# Editing an antibody Fv against a bacterial pyridoxamine 5'-phosphate oxidase domain protein

## The starting design

The starting design is an antibody Fv modelled against a largely helical, acidic surface of a bacterial pyridoxamine 5'-phosphate oxidase N-terminal domain-containing protein. All structures and binding outcomes here are computed rather than measured.

Target: MCLIYRFNVPNRFQNIQFRQEIFGWRYMELAEAMSLLTENHTAVAITVNKAGNPQSTVVTTGMVDGKLCWISRGRTIKVKNIERTGRATVTVLNLVTRRYVTVEGTAIISHWPEETDEIDDHVKLLKEVYIAMDRSPSQSDFEFSETMKEEKRTVISITPEFVYGSLTQR

Starting design: VH: EVQLVESGGGLVQPGGSLRLSCATSGYTFDNYAMHWVRQAPGKGLEWVASIYPDKGKTNYNQRFKGRFTISLDKSKRTAYLQMNSLRAEDTAVYYCASGGYNYFLYWGQGTLVTVSS VL: DIQMTQSPSSLSASVGDRVTITCRASQSVRKGIFNRLHWYQQKPGKAPKVLISYASTLQSGVPSRFSGSGSGTDFTLTISSLQPEDFATYYCQHSRYTPRTFGQGTKVEIK

Numbering runs sequentially along each chain. Light-chain K31, F34, R36 and Y54 meet the target helix from D117 to L125, while heavy-chain Y101 lies against target T116, I119 and D120. Heavy-chain Y27, Y32 and Y106 gather around target F142, with Y32 also reaching target E146 and K149.

## Heavy-chain Y101R

Q: Would you expect heavy-chain Y101R to destabilise the complex?

A: Yes, it is predicted to be severely destabilising. The CDR-H3 tyrosine rests on target T116, I119 and D120, and a flexible, charged arginine may replace its ring poorly. The mutant cannot be placed reliably, so its contacts are unknown. Tyrosine stays.

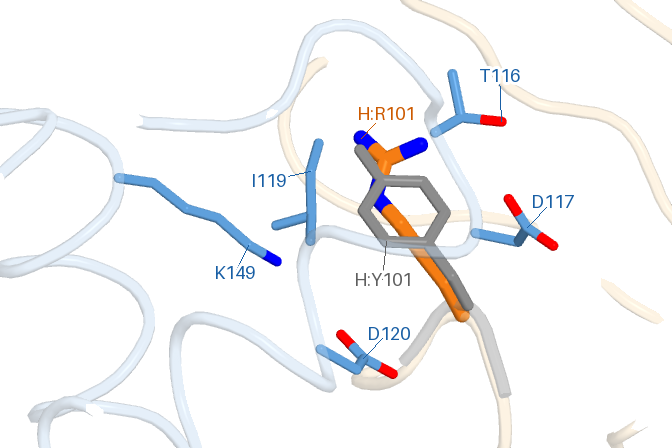
Heavy-chain Y101R, with the old side chain gray, the new one orange and target T116, D117, I119, D120 and K149 blue. These views use one predicted model apiece and draw its polar contacts as dashes; some don't hold up in repeat predictions, and the text doesn't count them.

## Light-chain S60T

Q: Does light-chain S60T gain or lose affinity against the best design so far?

A: Neither; predicted affinity is about the same. This CDR-L2 position keeps its backbone hydrogen bond to target D141 and its contact with target S140. Threonine trades packing on D141 for further hydrogen bonding, and is not kept.

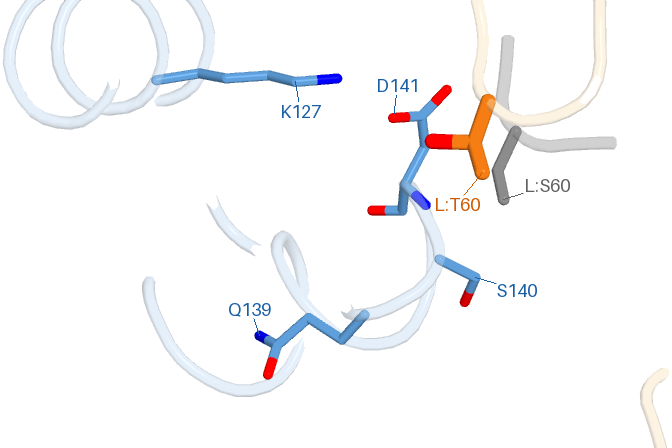
Light-chain S60T beside target S140 and D141.

## Heavy-chain G26L

Q: How does heavy-chain G26L alter recognition of the target?

A: Predicted recognition is essentially unchanged. Leucine in CDR-H1 presses against target F142, which glycine only grazes. Neighbouring heavy-chain Y27 loses that same contact, among other losses, perhaps cancelling the gain. Glycine stays.

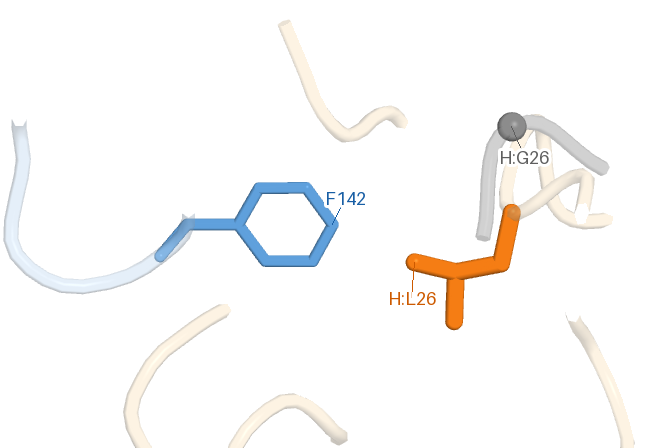
Heavy-chain G26L beside target F142.

## Light-chain R36D

Q: Does light-chain R36D enhance affinity?

A: No, predicted affinity falls sharply. The CDR-L1 arginine forms salt bridges with target D117 and D121, which aspartate would probably repel. No dependable binding arrangement emerges, and the edit is dropped.

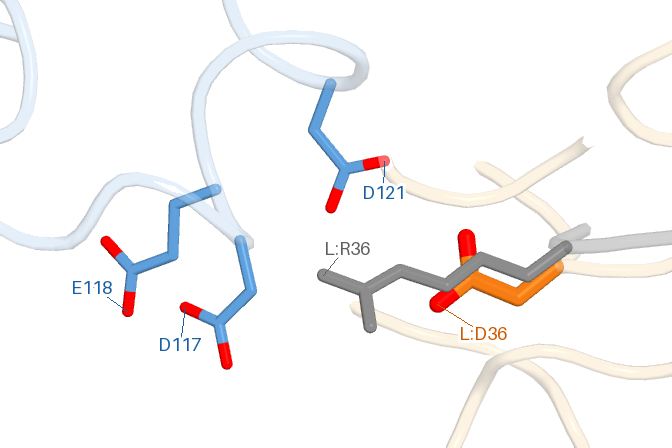
Light-chain R36D with target D117, E118 and D121.

## Heavy-chain Y32T

Q: Is heavy-chain Y32T likely to destabilise the complex?

A: No, the complex is predicted to be more stable. Threonine in CDR-H1 keeps the hydrogen bond to target E146 but gives up tyrosine's packing on target F142, E146 and K149. Heavy-chain Y101 now reaches K149, suggesting that a smaller residue lets its neighbours settle better. The edit is carried forward.

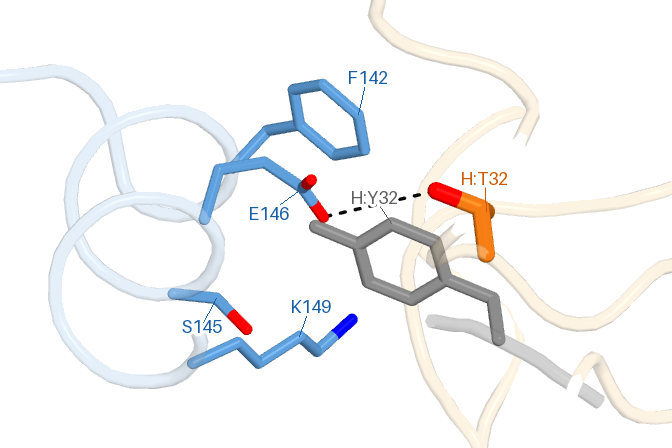
Heavy-chain Y32T with target F142, E146 and K149.

## Heavy-chain L105D

Q: Does heavy-chain L105D raise or lower affinity?

A: Neither; computed affinity is comparable. Aspartate loses most of the CDR-H3 leucine's contact with target D141 and F142. New hydrogen bonds, from heavy-chain T28 to target E146 and heavy-chain N102 to target D120, may compensate. Leucine stays.

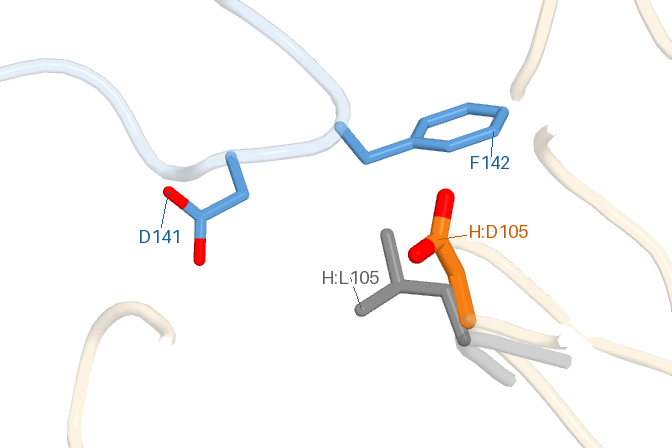
Heavy-chain L105D beside target D141 and F142.

## Heavy-chain Y101L

Q: What does heavy-chain Y101L do to recognition?

A: Predicted recognition worsens. Leucine still touches target T116, I119 and D120 and keeps the backbone hydrogen bond to D120, but misses target K149. The longer, flat tyrosine probably fills this site better, and is retained.

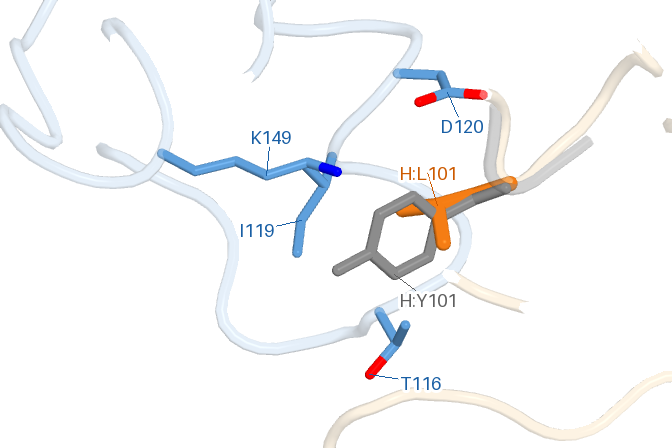
Heavy-chain Y101L with target T116, I119, D120 and K149.

## Light-chain Y54F

Q: Does light-chain Y54F improve on the affinity of the best design so far?

A: No, predicted affinity is diminished. The CDR-L2 ring still lies against target D120, D121 and K124, but removing its hydroxyl removes the hydrogen bonds to D121. New polar contacts elsewhere apparently do not cover the loss in this design. The edit is dropped.

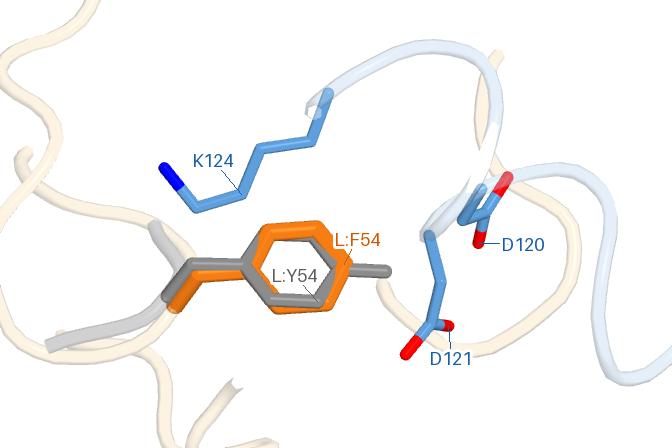
Light-chain Y54F with target D120, D121 and K124.

## Heavy-chain G99A

Q: Would you expect heavy-chain G99A to destabilise the complex?

A: No, modelled stability stays about the same. Alanine's methyl group turns a glancing CDR-H3 contact with target F142 into packing, without evident benefit. Glycine stays.

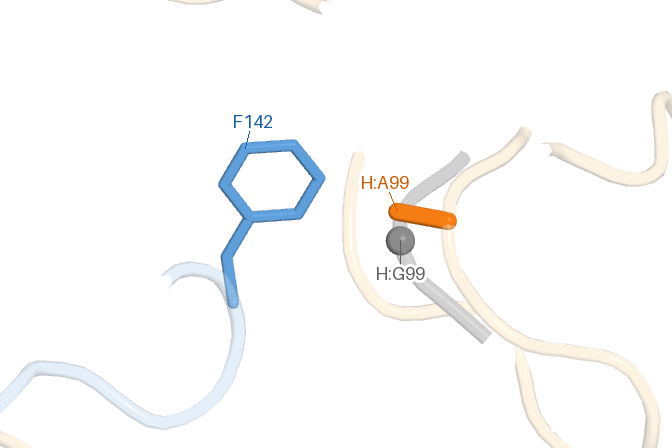
Heavy-chain G99A beside target F142.

## Light-chain R36E

Q: Does the light-chain R36E mutant gain or lose affinity?

A: It is predicted to lose a great deal, and its placement is uncertain. Glutamate is longer than aspartate but likewise puts negative charge where arginine pairs with target D117 and D121. Charge reversal is the likely problem in both mutants, and arginine stays.

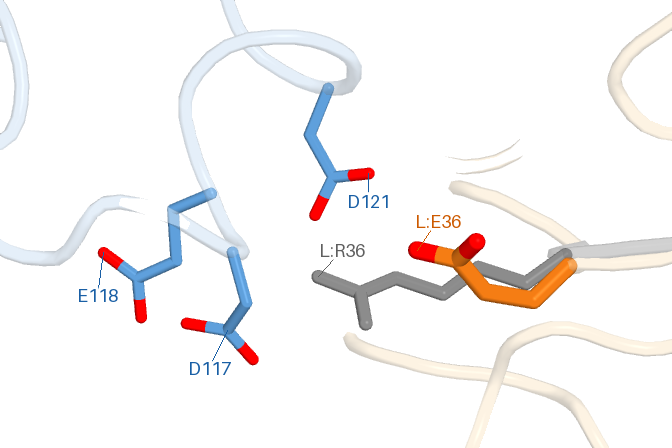
Light-chain R36E, laid onto the earlier design's pose, with target D117, E118 and D121.

## Heavy-chain Y101R, with T32 in place

Q: How does heavy-chain Y101R affect recognition now?

A: Predicted recognition again becomes far worse. Arginine keeps contact with target I119 and D120 but loses the packing on target T116 and K149. Its positive charge also sits near K149, so repulsion probably adds to the poorer fit. The edit is dropped.

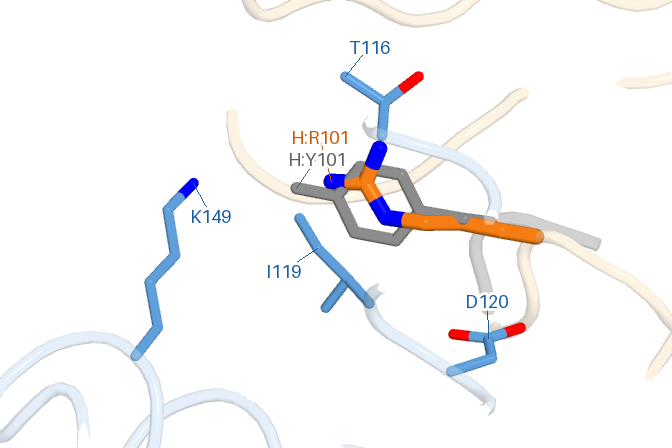
Heavy-chain Y101R with target T116, I119, D120 and K149.

## Light-chain F34L

Q: Does light-chain F34L show enhanced affinity?

A: No, computed affinity drops. Leucine in CDR-L1 reaches target D121 and K124 but, unlike phenylalanine, not L125. Light-chain K31 and R36 also lose their salt bridges to target D117, so the ring may help position the loop. Phenylalanine stays.

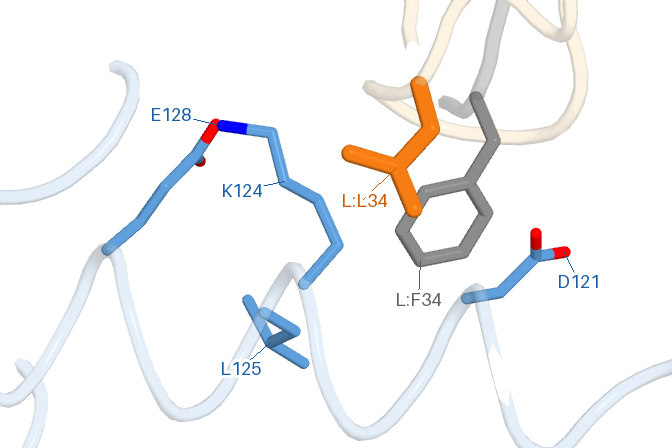
Light-chain F34L with target D121, K124 and L125.

## Heavy-chain Y101D

Q: Should heavy-chain Y101D make the complex less stable?

A: Yes, predicted stability falls. The backbone hydrogen bond to target D120 survives, but packing on target T116, I119 and K149 disappears. Aspartate also brings a negative charge close to D120, which is probably unfavorable. Tyrosine stays.

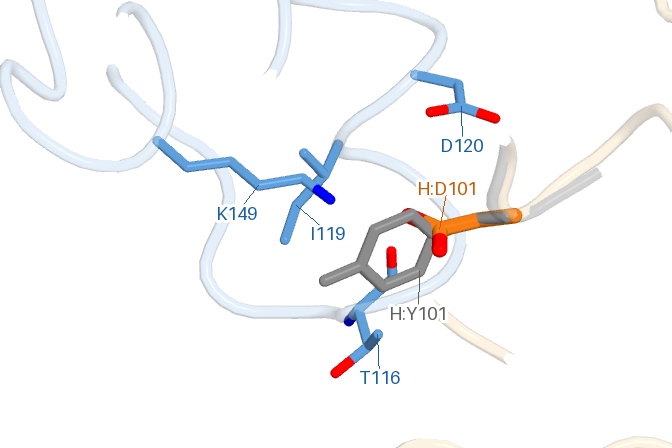
Heavy-chain Y101D with target T116, I119, D120 and K149.

## Heavy-chain G99I

Q: Is affinity gained or lost with heavy-chain G99I?

A: Neither; it is predicted to be roughly conserved. Isoleucine makes fuller contact with target F142 than glycine does, while heavy-chain L105 loses its own. One contact seems simply to replace another, and the edit is not kept.

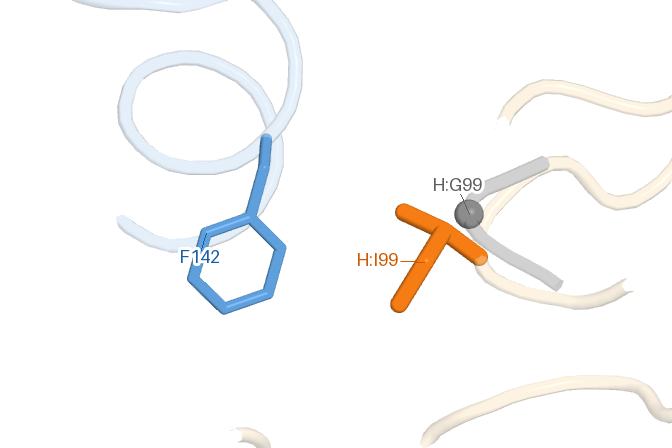
Heavy-chain G99I beside target F142.

## Heavy-chain T32N

Q: How does heavy-chain T32N change recognition?

A: Predicted recognition improves. Where threonine hydrogen-bonds to target E146, asparagine bonds to target K149 and leans on target F142. Its slightly longer amide side chain may span this site well without tyrosine's bulk. The edit is carried forward.

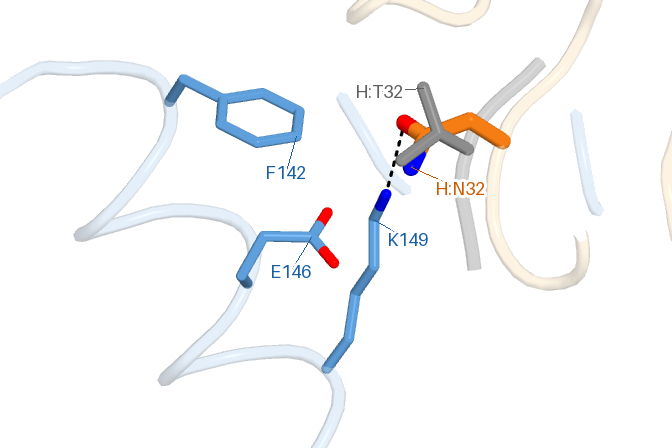
Heavy-chain T32N with target F142, E146 and K149.

## Light-chain Y54F, with heavy-chain N32 in place

Q: Does light-chain Y54F enhance affinity in this setting?

A: No, predicted affinity is comparable. The hydrogen bonds to target D121 vanish again, but new packing appears, including heavy-chain Y103 on target D120 and light-chain F34 on target E128. This may offset the loss, suggesting that the hydroxyl's value depends on its surroundings. Tyrosine stays.

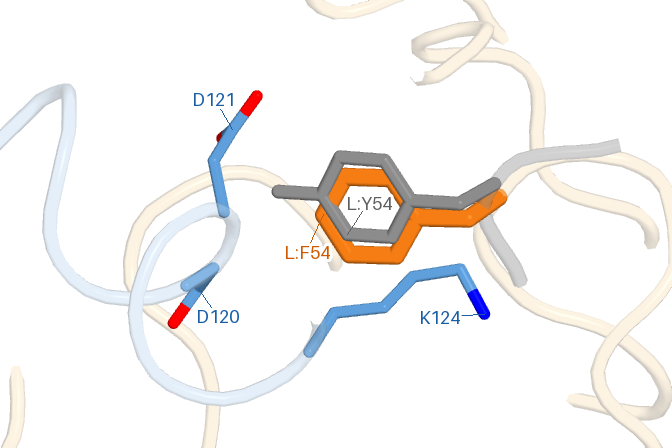
Light-chain Y54F beside target D120, D121 and K124.

## Heavy-chain N31L

Q: Would you expect heavy-chain N31L to destabilise the complex?

A: No, it is predicted to stabilise it. The CDR-H1 asparagine offers only a backbone hydrogen bond to target K149, whereas leucine nestles against target E146, K149 and E150, plausibly along their nonpolar stems. Heavy-chain T28 gains hydrogen bonds to E146, although light-chain S60 loses those to target D141. The edit is carried forward.

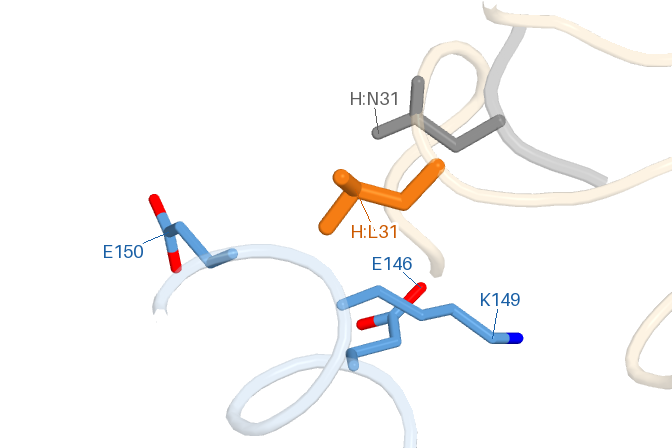
Heavy-chain N31L with target E146, K149 and E150.

## The final design: heavy-chain N31L+Y32N

The best design overall carries heavy-chain N31L+Y32N, the latter reached by way of threonine. It is predicted to bind far better than the start, and its interface is modelled with confidence.

Final design: VH: EVQLVESGGGLVQPGGSLRLSCATSGYTFDLNAMHWVRQAPGKGLEWVASIYPDKGKTNYNQRFKGRFTISLDKSKRTAYLQMNSLRAEDTAVYYCASGGYNYFLYWGQGTLVTVSS VL: DIQMTQSPSSLSASVGDRVTITCRASQSVRKGIFNRLHWYQQKPGKAPKVLISYASTLQSGVPSRFSGSGSGTDFTLTISSLQPEDFATYYCQHSRYTPRTFGQGTKVEIK

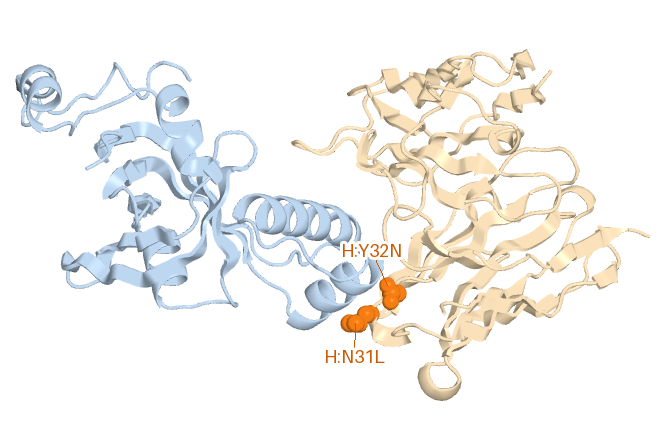
The final complex, with the target pale blue, the binder pale orange and the side chains of heavy-chain N31L+Y32N as orange spheres.

## What this target wants from a binder

At target D117 and D121, the predictions favor the positive charge of light-chain R36, with aromatic rings nearby at light-chain 34 and 54. Tyrosine is the safer choice at 54, although its hydroxyl does not always matter. They also favor tyrosine at heavy-chain 101, where a broad, neutral side chain fits between the opposite charges of target D120 and K149.

The predicted gains come opposite target E146, K149 and E150. Heavy-chain 31 benefits from hydrophobic leucine, and heavy-chain 32 from a compact polar residue, especially asparagine, which hydrogen-bonds to both E146 and K149 in the final model.

The predictions argue against acids at light-chain 36, either charge at heavy-chain 101, and leucine in place of the rings at heavy-chain 101 or light-chain 34. Extra bulk against target F142 from heavy-chain 26 or 99 adds contact but no clear predicted affinity.